Engineer: What is the target?

Analyst: The UPF0102 protein HOB18_07025 from Nitrospinaceae, possibly just one domain of it. Our binder is a nanobody.

Engineer: The target sequence is: MTEKRLKLGREGEDAAVAFLKDKGYRIIQKNFRSKLGEIDIIAQQKETVIFIEVKSRASHQFGHPFNAITPAKQGKIIQVAQSFLAKHRLMGNPARFDVVGLTIDPGNAKAFQIELLENAFQIS

The starting nanobody, numbered sequentially rather than by an antibody scheme, is: QVQLVESGGGLVQAGGSLRLSCAASGSISGILLMGWYRQAPGKQRELVATITSGGRTNYADSVKGRFTISRDNAKNTVYLQMNSLKPEDTAVYYCRHLAVRDDGLKTYWGQGTQVTVSS

In silico complex, binder last:
């Protein structure tokens, strides 16, 4: 891991959080980690607990679709989410999985173009 | 600072009923879950009933069919109607609210109310 990757990831996460708050999400936690894996952002919308993966890409990829989250990655995210819900006694609440995509703005390298995909995948 | 205040506890004969109330001293934004827990002497605190901010309920198996959780959003109050009470329901009952505030989860507990069921 390099300092550049951590710095870019933090700036991207901050941009994602600000975007989600503007959309009416309330942030529960950032960078939740367990032995099973990690989740970038956990948020609330009404009674729903939302688990959010943040994907980022370079500005030269602007206008291309984001790669789908692999089934293996989805499975890890679901396991970590279930452990979070159990830990906080939220298993009775509805849960959802969203993706936030970030692309460096071609006209402003300090800005992000942000896309939200709600219900990107489900617990089967 | 928001405080939760339970009321409605007391002494009751087996087979009787009590209605617990939990009033918040002010509005709590971002409520995700509300509920009742209980703790008998020498035992761990256990879940009794929960209700989500959208009205979904969940009950411990030991109280299903006898207890009903409900809420009054206008009064910021959560209720537990306890029917067909048994001596094993004797405990201190605690109200809990779980809310999302200041980019985190905030847990609020009441001070508890004693319920004693005599045989």
């Amino acid at each position: 891991m390099t300092e550049k990757r951590l710095k870019l990831g933090r700036e991207g996460e901050d941009a994602a959080v600000a975007f989600l708050k503007d959309k009416g999400y309330r942030i529960i936690q950032k960078n939740f980690r367990s032995k099973l894996g990690e989740i970038d952002i956990i948020a609330q919308q009404k009674e729903t607990v939302i688990f959010i993966e943040v994907k980022s890409r370079a500005s030269h990829q602007f206008g291309h679709p984001f790669n789908a989250i692999t089934p293996a990655k989805q499975g890890k995210i679901i396991q970590v989410a279930q452990s979070f819900l159990a830990k906080h006694r939220l298993m009775g609440n509805p849960a959802r999985f969203d993706v936030v995509g970030l692309t460096i703005d071609p006209g402003n390298a300090k800005a992000f173009q942000i896309e939200l995909l709600e219900n990107a995948f489900q617990i089967s | 600072q928001v405080q939760l205040v339970e009321s409605g506890g007391g002494l009751v004969q087996a087979g009787g009923s009590l209605r617990l109330s939990c009033a918040a001293s002010g509005s709590i934004s971002g409520i995700l879950l509300m509920g009742w827990y209980r703790q008998a002497p020498g035992k761990q605190r256990e879940l009794v009933a929960t209700i989500t901010s959208g009205g979904r309920t969940n009950y411990a198996d030991s109280v299903k069919g006898r207890f009903t959780i409900s809420r009054d959003n206008a009064k910021n109050t959560v209720y537990l109607q306890m029917n067909s009470l048994k001596p094993e329901d004797t405990a201190v009952y605690y109200c809990r609210h779980l809310a999302v505030r200041d980019d985190g989860l905030k847990t609020y507990w009441g001070q508890g109310t004693q319920v004693t069921v005599s045989s």

Where is the site?

Analyst: It spans the target's helix residues K21, F84 and H88, strand residues R26 to I28, Q44, T48 and V49, and loop residues K46, E47 and R89 to P94. All structures and binding effects here are computed, with none tested experimentally.

Engineer: In the binder's CDR1, L33 packs on target L90; in CDR2, G55 grazes target E47. Is L33P with G55N expected to raise or lower binding?

Analyst: Lower it sharply, most likely. No reliable pose emerges. Proline may distort CDR1, or position 55 may need glycine's flexibility.

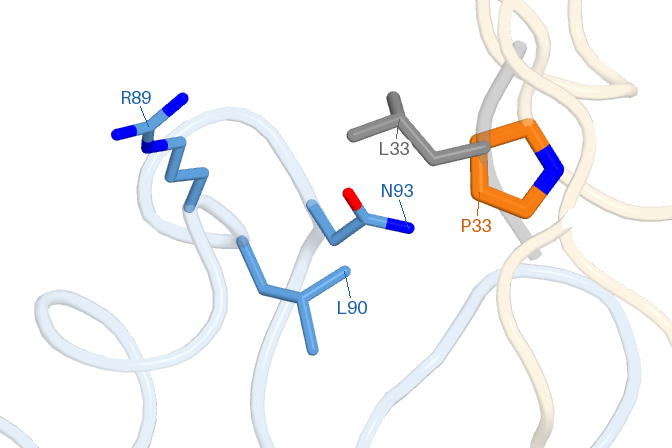
L33P on the reference pose near target R89, L90 and N93, with old side chains gray, new ones orange and target residues blue. Throughout, dashed lines are the polar contacts of just the one model drawn; a bond that most other predictions lack is treated as absent in the text.

Engineer: CDR3's G104 hydrogen-bonds backbone to backbone with target I27, and L105 contacts target I28 and H88. Is G104A with L105I an improvement?

Analyst: No, a large predicted step backward, without a credible pose. An added methyl or a branch nearer the backbone could disturb that pairing.

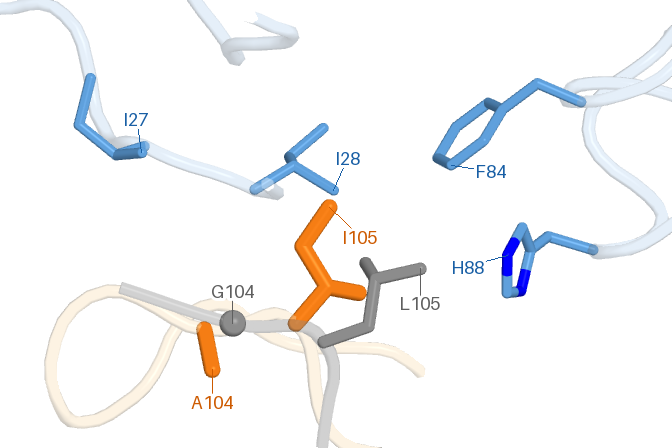
G104A and L105I on the reference pose, near target I27, I28 and H88.

Engineer: CDR1's L32 nestles against target Q44, E47, V49 and L90, its backbone bonding to N93. CDR3's L98 also meets L90. Do L32A and L98K cost us anything?

Analyst: Yes, much predicted binding is lost, and placement becomes uncertain. Shrinking one leucine and charging the other probably undermines the hydrophobic packing.

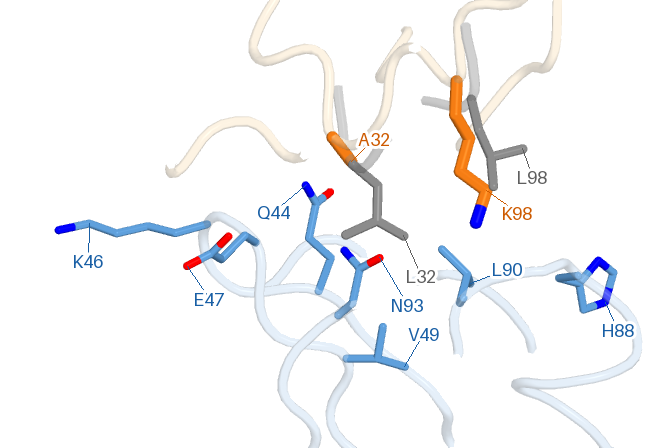
L32A and L98K on the reference pose, near target Q44, V49 and L90.

Engineer: CDR2's N58 has no consistent target contact. Is N58Y better, worse or equivalent?

Analyst: A better predicted binder, and our new reference. Tyrosine makes no consistent contact either, so the contacts don't explain the gain.

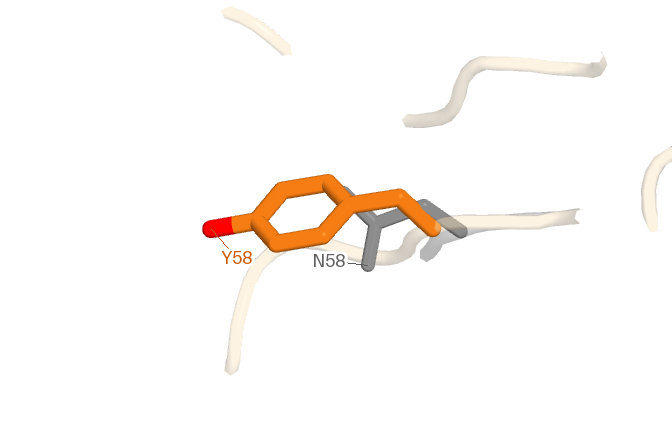
N58Y, with no target residue close enough to draw.

Engineer: CDR2's T52 hydrogen-bonds to target E47 and rests against it and N93. Would T52H be expected to raise or lower binding?

Analyst: Neither, most likely, so the reference stays. Histidine meets target G92 and bonds to N93, while binder S53 bonds to E47 and N93. Binder L32 loses target E47 and V49, and binder G54 loses its E47 bond. The changes may cancel.

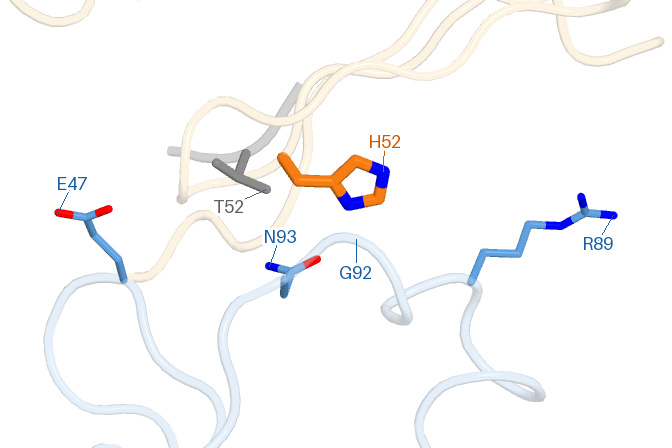
T52H near target E47, G92 and N93.

Engineer: Binder G104 pairs with target I27's backbone. Is G104Y alone an improvement?

Analyst: No, it is predicted to be far worse, with no dependable pose. This position may need glycine's small size or unusual backbone angles.

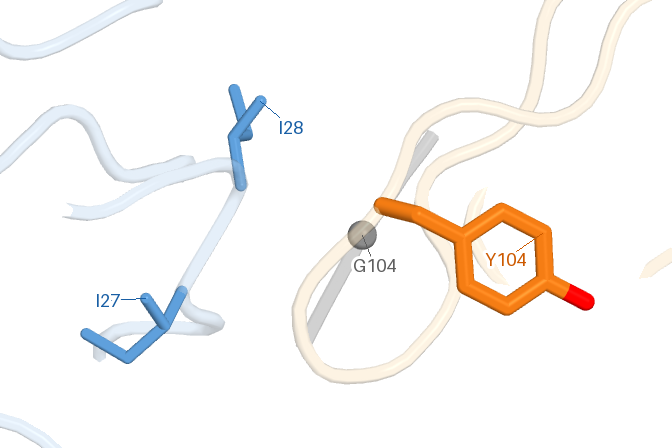
G104Y beside target I27 and I28.

Engineer: CDR1's I31 backbone bonds to target Q44, and CDR3's V100 lies against target R26, I28 and Q44. Do I31Y and V100D cost anything?

Analyst: Yes, heavily, in prediction, leaving no convincing pose. Burying a charge against target I28 could be costly, though tyrosine may contribute.

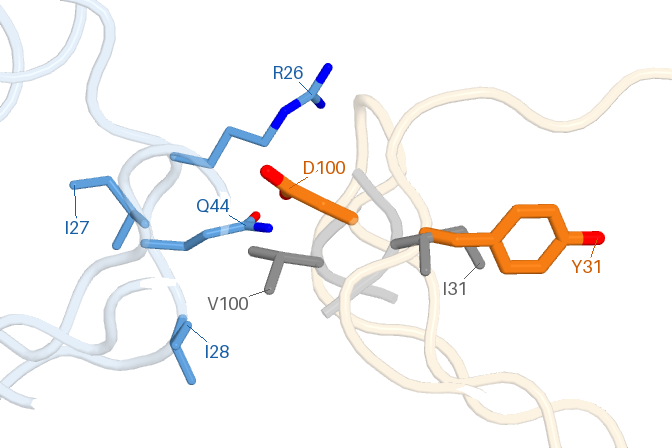
I31Y and V100D on the reference pose, near target R26, I28 and Q44.

Engineer: Binder L33 contacts target L90, while CDR2's R56 forms a salt bridge with target E47 and touches P94. How do L33S and R56S rate?

Analyst: Better in prediction, and both carry forward. The serines only skim the target. Binder L47 gains target R89, and binder Y58 gains M91, while binder G30 loses Q44 and D103 loses K21 and I27. Smaller side chains may let the nanobody settle toward the R89 loop, but neither edit alone can take credit.

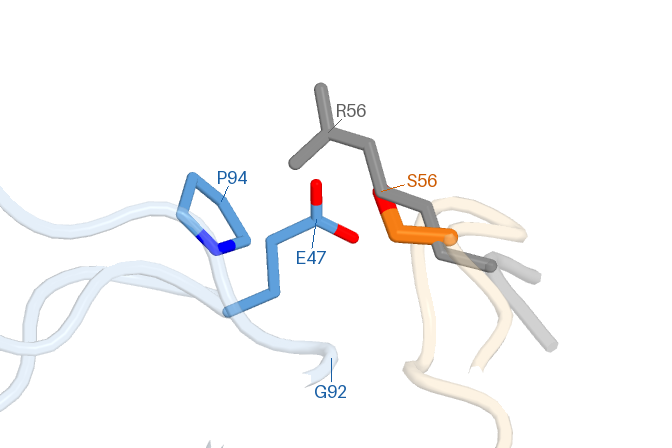
R56S near target E47, G92 and P94.

Engineer: Binder I31 now just brushes target Q44, and T52 still bonds to target E47. Is I31T with T52V predicted to raise or lower binding?

Analyst: Lower it greatly, most likely. T31 still brushes Q44. Valine contacts target L90 and N93 but cannot bond to E47. Binder S53 gains an N93 bond, while L32 loses E47 and V49. Losing polarity at 52 may matter, though it isn't isolated.

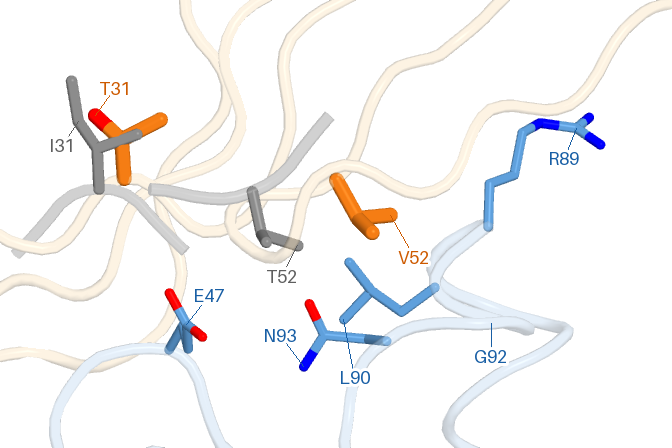
I31T and T52V, with target E47, L90 and N93.

Engineer: Binder L32 sits among target Q44, E47, V49 and L90. Is L32Y an improvement?

Analyst: No, a major predicted setback, with no trustworthy pose. The ring is probably too bulky there.

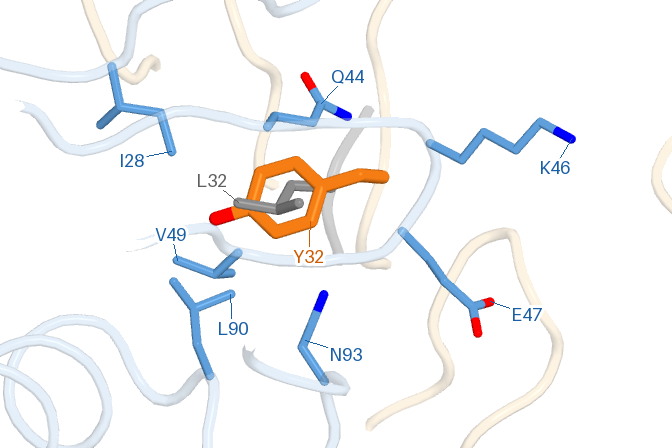
L32Y on the reference pose, among target Q44, E47, V49 and L90.

Engineer: Binder S33 skims target R89, L90 and N93; CDR2's T50 skims R89 and G92. Do S33N and T50W cost anything?

Analyst: Yes, predicted binding falls steeply. Asparagine bonds to N93, tryptophan presses on R89 and G92, and binder G30 regains Q44. But binder L32, L47 and Y58 lose target V49, R89 and M91 respectively. The extra bulk may wedge the surfaces apart.

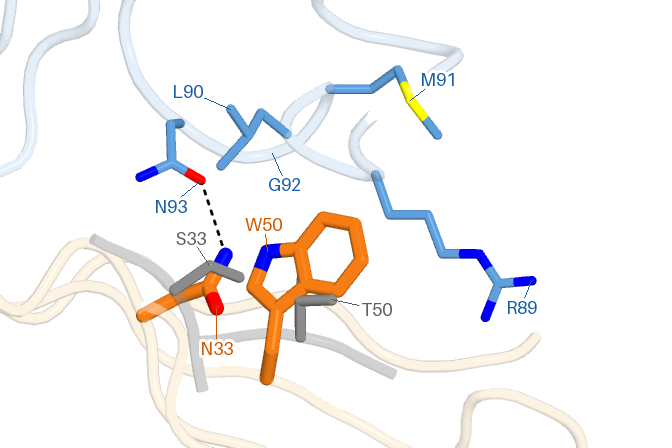
S33N and T50W beside target R89 to N93.

Engineer: Binder I31 only grazes target Q44. Is I31F better, worse or equivalent?

Analyst: Equivalent in prediction, so it isn't kept. Its backbone bonds to Q44, and binder R96 bonds to target R89's backbone. The ring itself apparently adds little.

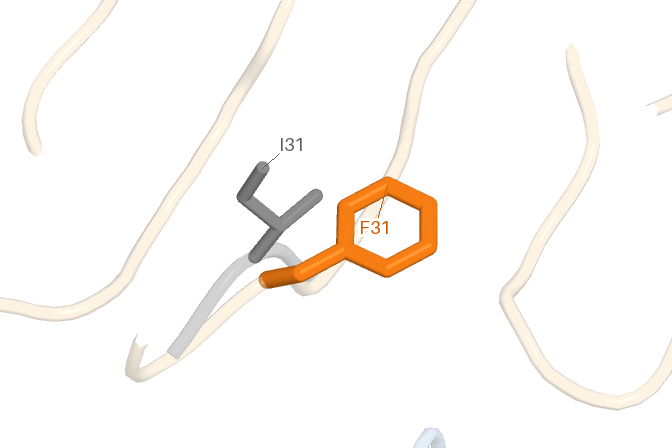
I31F, with no target residue near enough to show.

Engineer: CDR1's M34 has no lasting target contact, and CDR3's R96 bonds to target H88's backbone in the reference. Would M34K with R96K be expected to raise or lower binding?

Analyst: Raise it, most likely; this becomes the reference. K34 makes no lasting contact and K96 only brushes H88. However, binder G30 regains Q44, and D103 recovers its K21 salt bridge and I27 packing. The benefit seems indirect and could come from either edit.

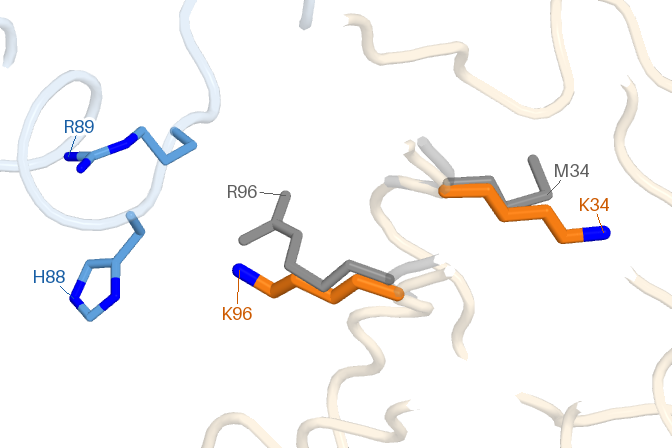
M34K and R96K, with target H88 and R89.

Engineer: Binder L32 now packs against target Q44, V49 and L90. Is L32V an improvement?

Analyst: No, it is predicted to be much worse, without a settled pose. Valine probably falls short. With tyrosine also unfavorable, leucine's particular shape seems to matter.

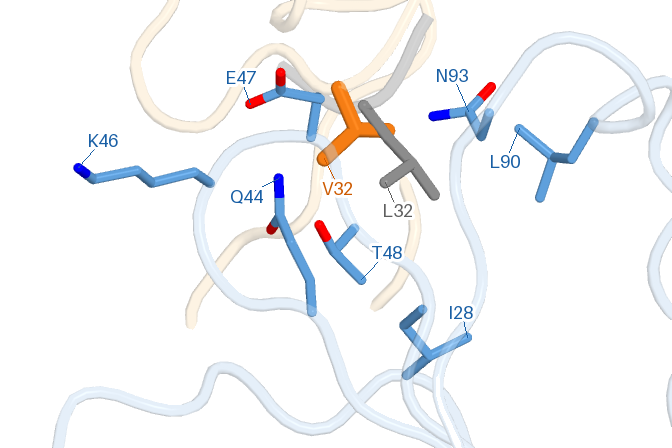
L32V on the reference pose, near target Q44, L90 and N93.

Engineer: Binder L98 contacts target L90, and CDR3's D103 pairs with target K21 and touches I27. Do L98F and D103G cost anything?

Analyst: Yes, a large predicted loss. Phenylalanine reaches H88 as well as L90, but glycine gives up the salt bridge and only grazes I27 and I28. Binder G104 loses its I27 bond, and L32 loses V49. Either crowding or a loosened CDR3 could be responsible.

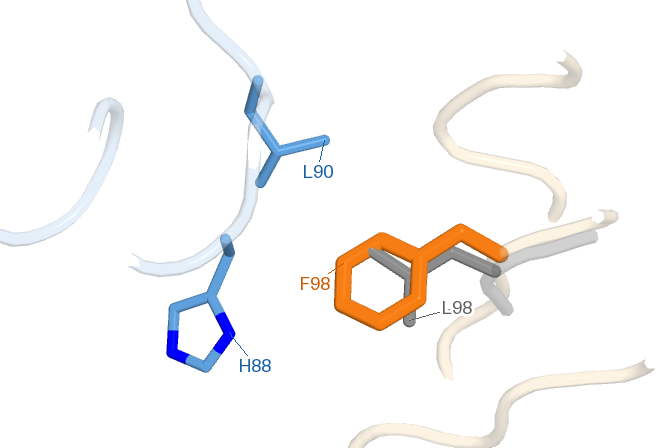
L98F beside target H88 and L90.

Engineer: Which design is best overall?

Analyst: The one carrying L33S, M34K, R56S, N58Y and R96K. It has a confidently modeled interface and is predicted to bind far better than the start.

Its sequence is: QVQLVESGGGLVQAGGSLRLSCAASGSISGILSKGWYRQAPGKQRELVATITSGGSTYYADSVKGRFTISRDNAKNTVYLQMNSLKPEDTAVYYCKHLAVRDDGLKTYWGQGTQVTVSS

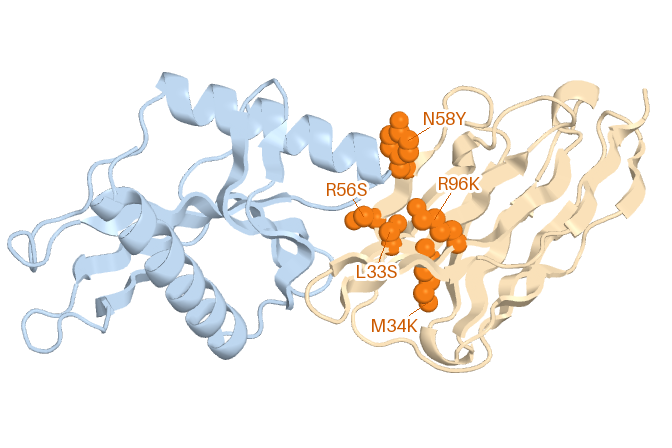
The final complex, target pale blue and binder pale orange, with changed side chains as orange spheres.

Engineer: What does this target want from a binder?

Analyst: The predictions favor leucine at binder 32, against target Q44, V49 and L90, and glycine at 104, pairing with target I27. The best design also uses hydrophobic L98, V100 and L105 against target L90 and I28, acidic D103 opposite K21, and the backbones of G30 and I31 against Q44, though changes to 98, 100, 103 and 105 appear only in pairs.

Along the target's R89 loop, the predictions favor binder Y37 and L47 on R89, tyrosine at 58 against M91 and G92, a polar residue at 52, and serines together at 33 and 56. They argue against resizing 32, adding a side chain at 104, charging the hydrophobic contacts, or crowding 33 and 50, even when that adds contacts.